Interviewer: The target is a beta/gamma crystallin from Micromonospora, possibly one domain of it, and the binder is a 63-residue minibinder.

Target sequence: MAKNVQDRRGGWRRAKIVGLLAAAATVGTLASATPAFASTGTTTVCSKGNYGSQLVFVNRGGFATFVMPPGKCTSVHFGKYRSERVDVYGYNGAKVFLGYAYINDWKRSTFNTYGSIPGSPYFKLSVS

Starting binder: MNLDDFSKEELIEMIKELLSKFPPEILKLIKDSQKNLANFSKEDLKTYYSYYKKQYEEYKASQ

The predicted pose of the binder on its target:
């Protein structure tokens, strides 16, 4: 019960404050059940660190996903390009650029974000 | 609703109307994505609308 000294809990609590956006992406959301597996061109971001995550599609006029709080994912389906740039941002009180990747719209791409803000945030891209 | 039935101009207005329903805190995180909607293809506009519509429905369901 007594967790009097928990810096990680403090960070988690700040993420919960930023996570007011998280209430919009609660577990009960219907979007989590979308059949992304069957569609080429589906791009997904999942937040697996202590911070919110967002993708920005540079070649689509800067189209941005909503910020997904810790534990949540979102997907968008674009086609057309065999190579397009996607920028990855993390949010926990501040906006942090995590980096970028080029994706192929004929494949299914998943960006998983990890680590912590503040700290060492990063992402990994899985293609299937 | 069949988005193919709307013109580009109609889709742009539908996107603007839809986004106006979100709290300002949420909109500011996607503010840059709304620039130059007129420069997007109709296919991209349909995807924009579909994404934000789904997000709005999830937001409403969580309230």
């Amino acid at each position: 019960m007594a967790k009097n000294v928990q810096d990680r809990r403090g960070g988690w609590r700040r993420a919960k404050i930023v996570g007011l956006l998280a209430a919009a992406a609660t577990v009960g959301t219907l979007a989590s059940a979308t059949p992304a597996f069957a569609s080429t061109g589906t791009t997904t971001v999942c937040s697996k660190g202590n911070y919110g995550s967002q993708l920005v599609f540079v070649n689509r006029g800067g189209f941005a996903t909503f910020v997904m709080p810790p534990g949540k994912c979102t997907s968008v389906h674009f086609g057309k390009y065999r190579s397009e740039r996607v920028d990855v941002y993390g949010y926990n009180g501040a906006k942090v650029f995590l980096g970028y990747a080029y994706i192929n719209d004929w494949k299914r791409s998943t960006f998983n974000t990890y680590g912590s803000i503040p700290g060492s945030p990063y992402f990994k891209l899985s293609v299937s | 609703m069949n988005l193919d039935d709307f013109s580009k101009e109609e889709l742009i207005e539908m996107i603007k109307e839809l986004l106006s329903k979100f709290p300002p805190e949420i909109l500011k995180l996607i503010k840059d994505s709304q620039k130059n909607l007129a420069n997007f293809s109709k296919e991209d506009l349909k995807t924009y609308y579909s994404y934000y519509k789904k997000q709005y429905e999830e937001y409403k369901a969580s309230q």

Where is the site?

Designer: Mainly on target strands and loops spanning Arg60 to Val67 and Thr74 to Phe78, which offer aromatic rings and accessible backbone. All structures here are predicted, and each binding verdict comes from scoring their interfaces, not from measurement.

Interviewer: What do F22W and L29F do?

Designer: The binder's loop residue Phe22 rests on target Phe66, while Leu29 in helix 2 meets target Gln54, Val67 and Tyr91. Predicted binding is essentially unchanged. The larger rings keep the same partners, apparently adding little. The start remains the template, the best design so far.

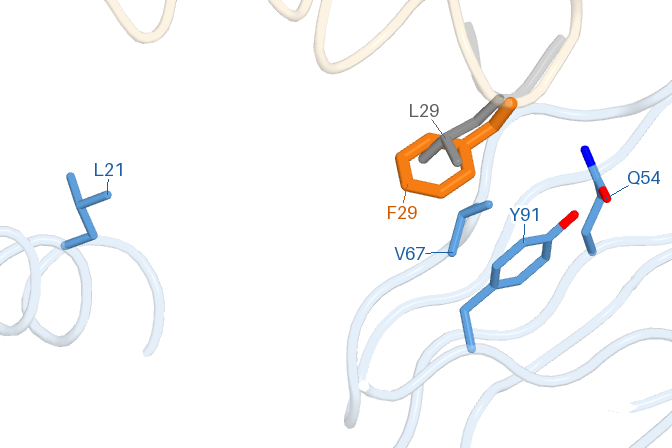
L29F near target Gln54, Val67 and Tyr91, with the old side chain gray, the new one orange and target residues blue. Throughout, dashed lines are the polar contacts of just the one model drawn; the description keeps to bonds found in a majority of the models.

Interviewer: And T47L with E58V, in helix 3?

Designer: Thr47 touches target Phe78 and hydrogen-bonds to the His77 backbone; Glu58 touches target Thr29. The pair is predicted to strengthen binding and enters the template. Leu47 loses the bond but keeps Phe78, plausibly a good match for leucine, while Val58 makes no lasting contact. Binder Lys35 gains a backbone bond to target Gly61.

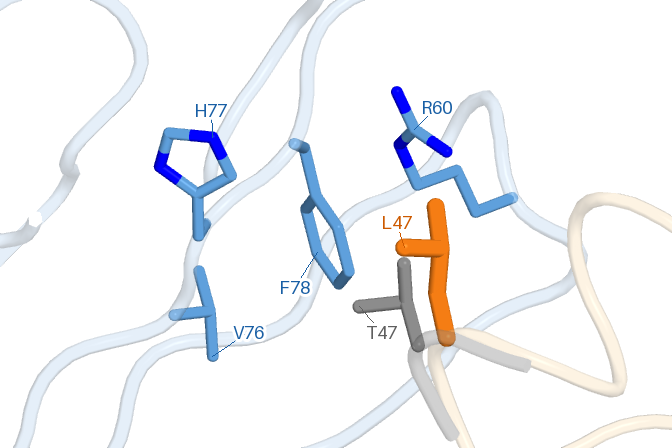
T47L beside target His77 and Phe78.

Interviewer: What about S33R and Y51H?

Designer: Ser33 in helix 2 contacts target Val56 and Lys95. Tyr51 in helix 3 lies against target Phe63, Thr65, Ser75 and Val76, hydrogen-bonding to Thr74 and the Phe66 backbone. Predicted binding is sharply reduced, with no reliable placement. Arginine may crowd the site, or histidine may lack tyrosine's reach.

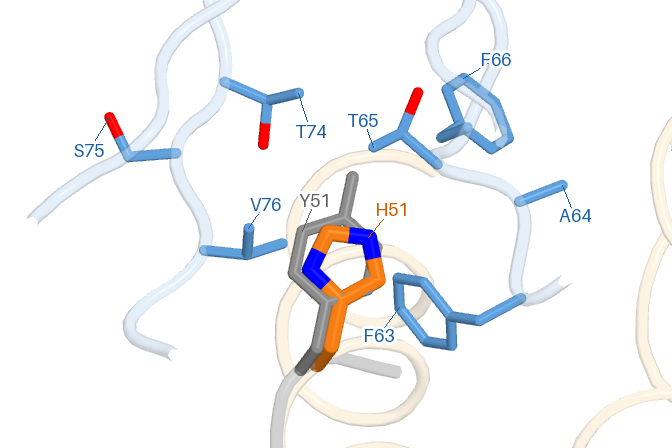
Y51H among target Phe63, Phe66 and Thr74.

Interviewer: How do L29I and L47M fare?

Designer: Leu29 touches target Val67 and Tyr91 and has a backbone bond with Gln54; Leu47 touches target Phe78. This variant is far inferior by the score. Met47 adds target His77, but the binder shifts and Ile29 keeps only Val67. Isoleucine's branching near the backbone may fit poorly.

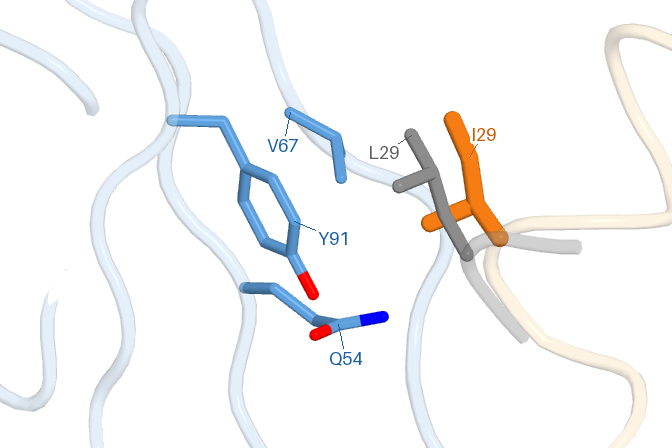
L29I with target Gln54, Val67 and Tyr91.

Interviewer: And Q34N with Y51L?

Designer: Loop residue Gln34 touches target Gly62, and Tyr51 bonds to target Thr74 and Phe66. The changes are predicted to weaken binding greatly, leaving the docking uncertain. Leucine has neither ring nor hydroxyl, a likely cost.

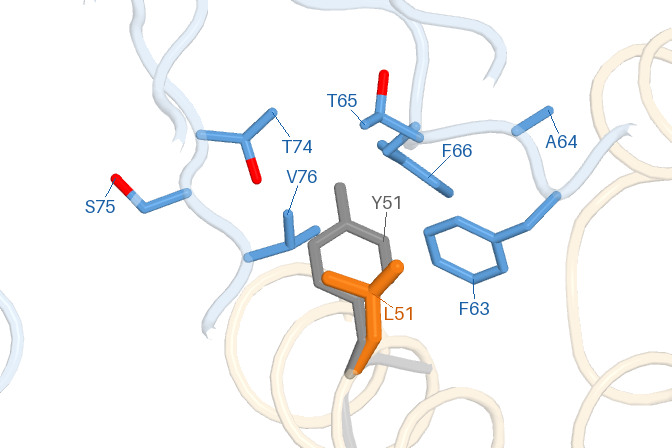
Y51L laid onto the earlier pose, near target Phe66 and Thr74.

Interviewer: What happens with Q34M and Y48L?

Designer: Gln34 meets target Gly62; Tyr48 in helix 3 contacts target Arg60, Phe63 and Phe78 and bonds to the Arg60 backbone. Predicted binding is reduced. The binder moves, Met34 has no stable partner and Leu48 retains only Phe63, suggesting that tyrosine spans this patch better.

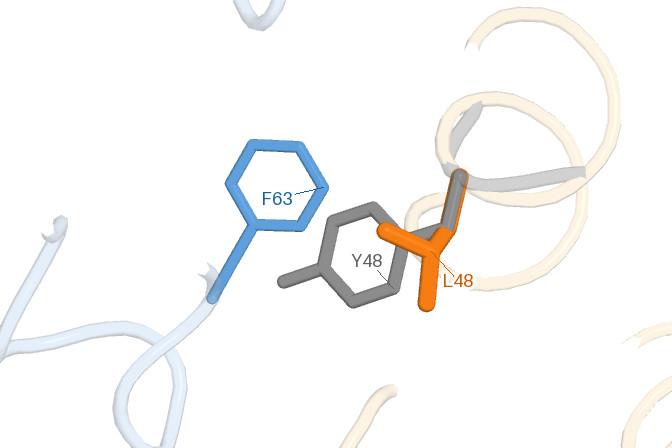
Y48L near target Phe63, with the old binder laid onto the new pose.

Interviewer: How about I30W and Q55F?

Designer: Ile30 in helix 2 and Gln55 in helix 3 both touch target Phe66, and Gln55 hydrogen-bonds to target Thr74. The pair is predicted to diminish binding severely. No dependable pose emerges; the rings may be too bulky, and phenylalanine cannot make that bond.

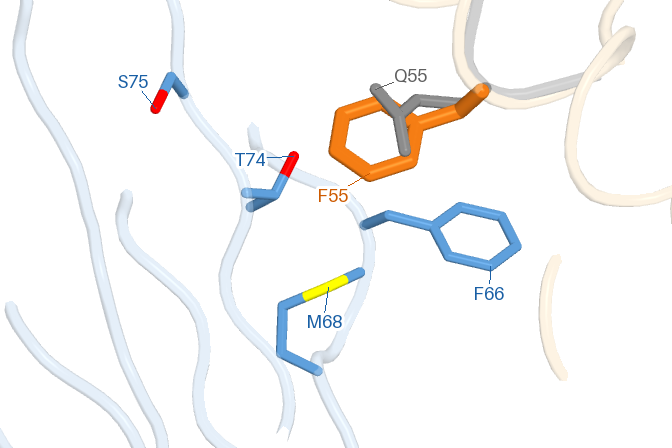
Q55F laid onto the earlier pose, near target Phe66 and Thr74.

Interviewer: And the loop changes F22R and K35M?

Designer: Phe22 leans on target Phe66, and Lys35 pairs backbones with target Gly61. By the score this is far inferior, and its placement is unresolved. Methionine could keep a backbone bond, so I suspect the charge replacing an aromatic contact.

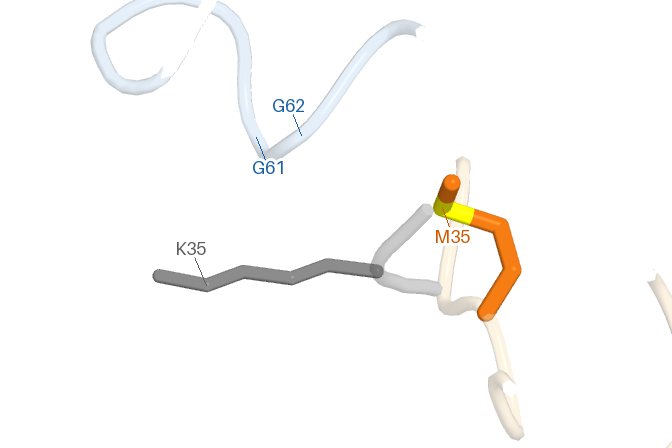
K35M laid onto the earlier pose, beside target Gly61 and Gly62.

Interviewer: What of I26Q and Y51K?

Designer: Ile26 in helix 2 touches target Phe66, and Tyr51 bonds to that residue and Thr74. Predicted binding is greatly reduced. In a shifted pose, Gln26 bonds to the target backbone at Val67, and Lys51 at His77. These apparently cannot replace the tyrosine's interactions.

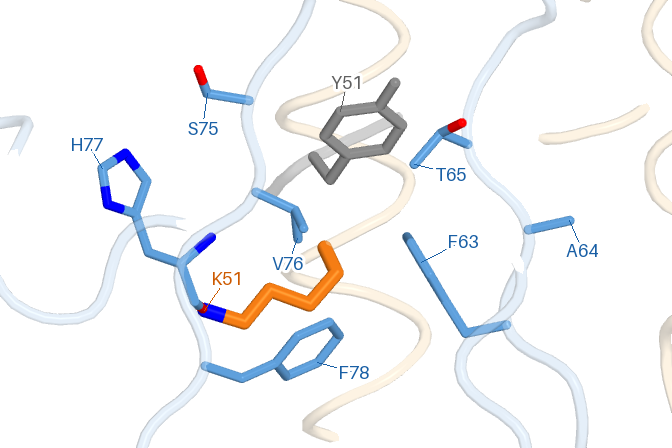
Y51K near target Phe63, His77 and Phe78.

Interviewer: And F22Y with D32Y?

Designer: Phe22 contacts target Phe66, while Asp32 in helix 2 only grazes target Lys95. This is predicted to weaken binding considerably. Tyr22 keeps Phe66 and Tyr32 reaches target Val56 and Gly62, but the binder shifts and loses its Gly61 backbone bond. The added ring may displace it.

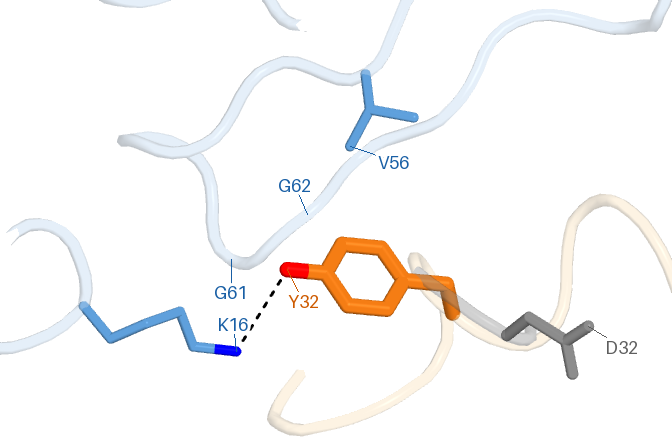
D32Y near target Val56 and Gly62, with the old binder laid onto the new pose.

Interviewer: What follows from S33E and Y51F?

Designer: Ser33 hydrogen-bonds to target Lys95, and Tyr51 to target Thr74 and Phe66. The variant is far inferior by the score, without a trustworthy pose. Tyrosine's hydroxyl may matter, though a larger, charged residue at 33 could equally be responsible.

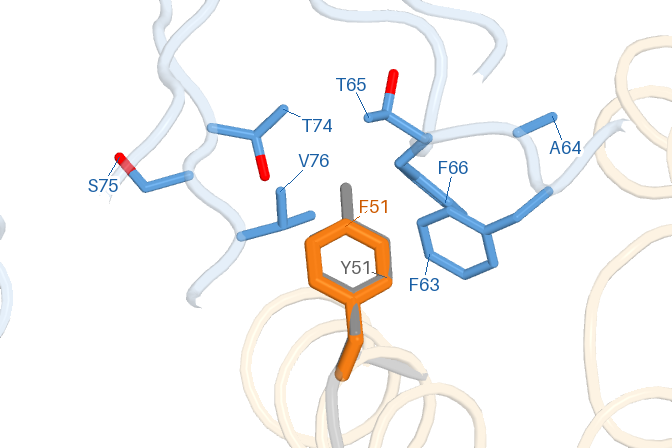
Y51F laid onto the earlier pose, near target Phe66 and Thr74.

Interviewer: And I30F with S33G?

Designer: Ile30 touches target Phe66; Ser33 meets target Val56 and Lys95. Predicted binding is much reduced, and the binder cannot be placed reliably. Glycine may loosen helix 2, or phenylalanine may crowd Phe66.

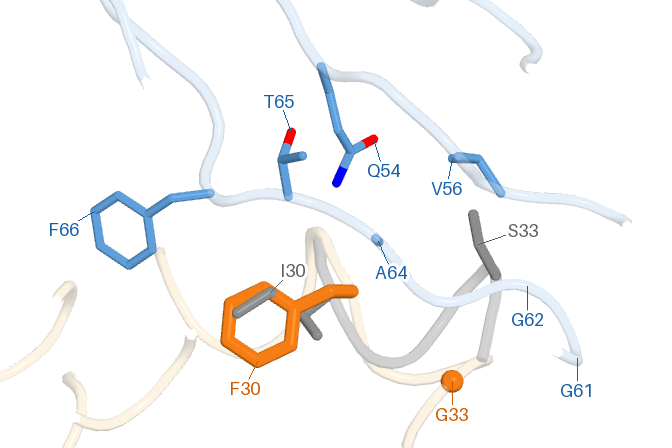
I30F and S33G laid onto the earlier pose, near target Val56 and Phe66.

Interviewer: What do L29Q and K35S do?

Designer: Leu29 meets target Gln54, Val67 and Tyr91, and Lys35 meets target Gly61. Together the changes are predicted to boost binding, and both join the template. Gln29 trades Tyr91 for target Phe66 and bonds to the Val67 backbone, while Ser35 adds a bond to the Gly61 backbone. Satisfying exposed backbone probably helps.

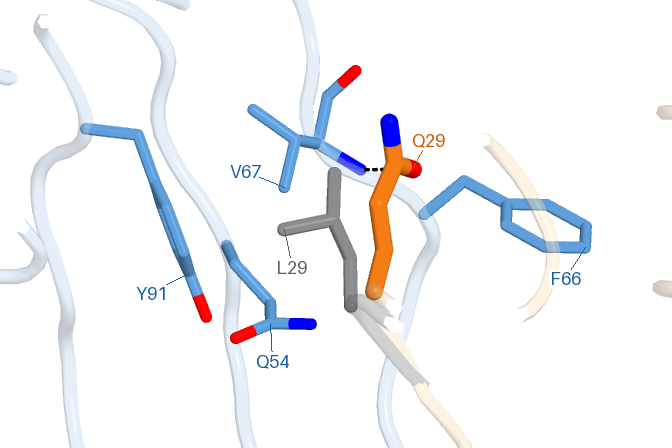
L29Q among target Gln54, Phe66, Val67 and Tyr91.

Interviewer: How about Q29Y and Y51S?

Designer: Gln29 and Tyr51 bond to the target backbone at Val67 and Phe66, respectively. The pair is predicted to diminish binding sharply, with no credible docking. Serine is probably too short to stand in for tyrosine, and the glutamine's bond may go too.

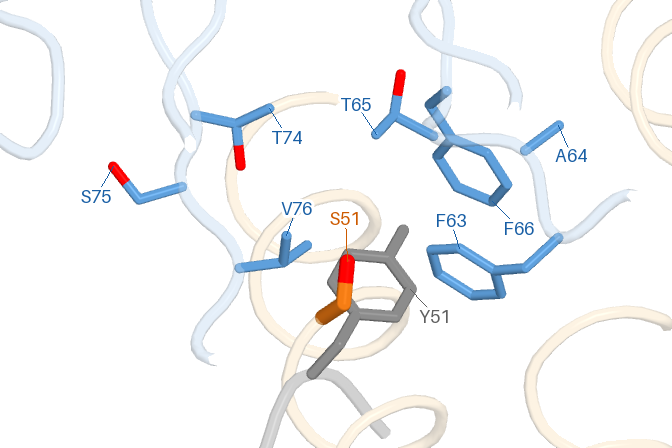
Y51S near target Phe63, Phe66 and Thr74.

Interviewer: And L19I with F40M?

Designer: Leu19 in helix 1 just brushes target Phe66; loop residue Phe40 lies against target Arg60 and Gly61. Predicted binding is improved, making this the template. Ile19 has no persistent contact, while Met40 touches target Gly61 and Phe63. The binder shifts: Gln29 loses its hydrogen bonds, but Ser35 bonds to the target's Gly62 and Ala64 backbone, and Asp32 gains a backbone bond with target Lys95. Flexible methionine may permit this seating.

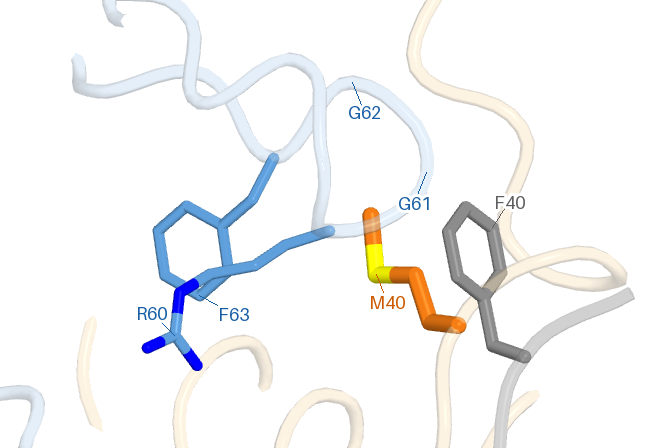
F40M beside target Arg60, Gly61 and Phe63.

Interviewer: What about M40I and S62P?

Designer: Met40 touches target Gly61 and Phe63; binder Ser62, late in helix 3, has no regular partner. This variant is far inferior by the score. Ile40 loses Phe63, the pose moves, and those Asp32 and Ser35 bonds disappear. Isoleucine may lack the reach, though proline could also disturb the helix.

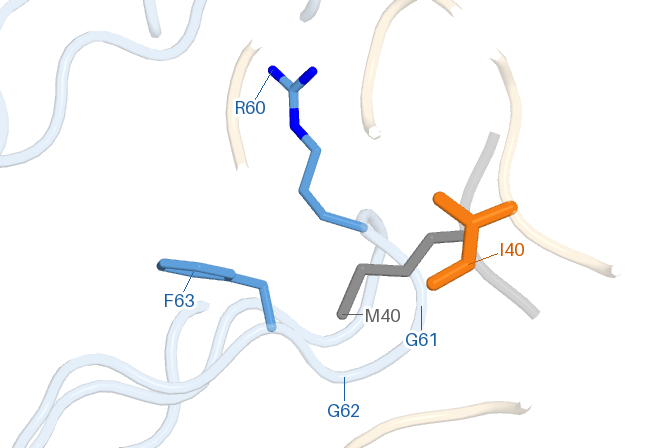
M40I near target Gly61 and Phe63.

Interviewer: And Q29W with S35Y?

Designer: Gln29 touches target Val67, and Ser35 bonds to target Gly62 and Ala64. The changes are predicted to weaken binding greatly. In an altered pose, Trp29 spreads over target Thr65, Phe66, Val67 and Tyr91, but Tyr35 loses its hold. Extra packing apparently cannot repay the lost bonds.

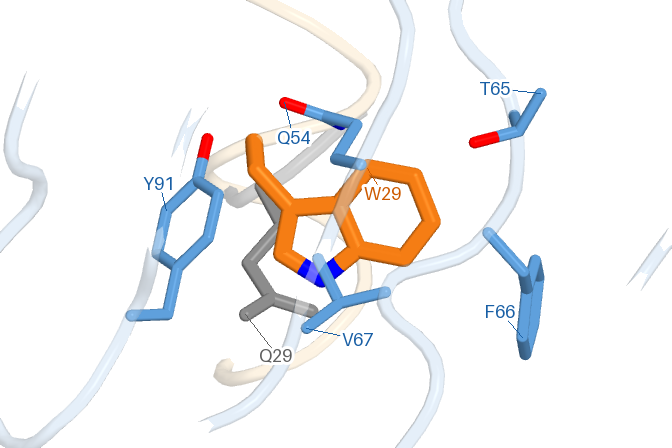
Q29W near target Phe66, Val67 and Tyr91, with the old binder laid onto the new pose.

Interviewer: How do I26P and L47F fare?

Designer: Ile26 sits on target Phe66, and Leu47 on target Phe78. Predicted binding is reduced. Both contacts survive a shift, and Pro26 adds target Trp12, so the contacts offer no clear explanation. Proline may strain helix 2.

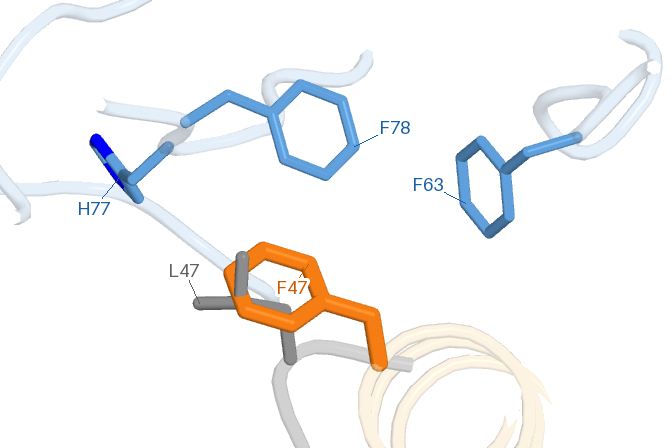
L47F near target Phe63, His77 and Phe78.

Interviewer: Which design is best overall?

Designer: The one carrying L19I, L29Q, K35S, F40M, T47L and E58V. It is far superior to the start by the score, with a confidently predicted interface.

Its sequence: MNLDDFSKEELIEMIKELISKFPPEILKQIKDSQSNLANMSKEDLKLYYSYYKKQYEVYKASQ

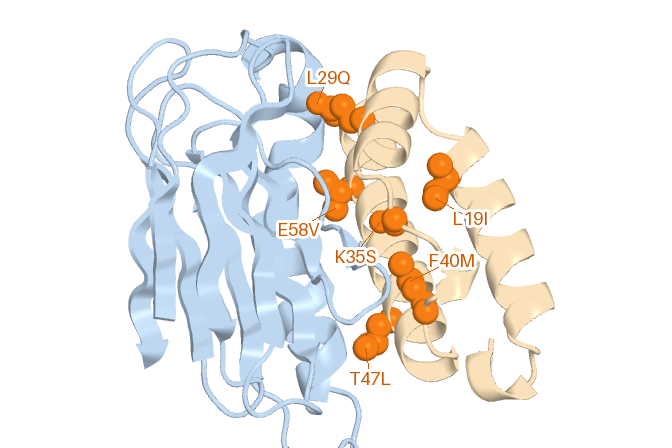
The final complex, with the target pale blue, the binder pale orange and changed side chains as orange spheres.

Interviewer: So what does this target want from a binder?

Designer: Changes come in pairs, so individual roles are inferred. The predictions favor covering the target's phenylalanines: Phe66 with binder Phe22, Ile26, Tyr52 and Gln55; Phe63 with Tyr48 and a flexible Met40; and Phe78 with an aliphatic Leu47. They also favor hydrogen bonds to target backbone, from a small polar Ser35 and from Tyr51 and Tyr52. Binder Gln29 rests on target Val67, and binder Asp44 forms a salt bridge with target Arg60.

They argue against replacing Tyr51, since every variant lacking it fares far worse. They also disfavor bulky substitutions at 30, 32, 33 and 35, isoleucine at 29 or 40, and proline in the helices.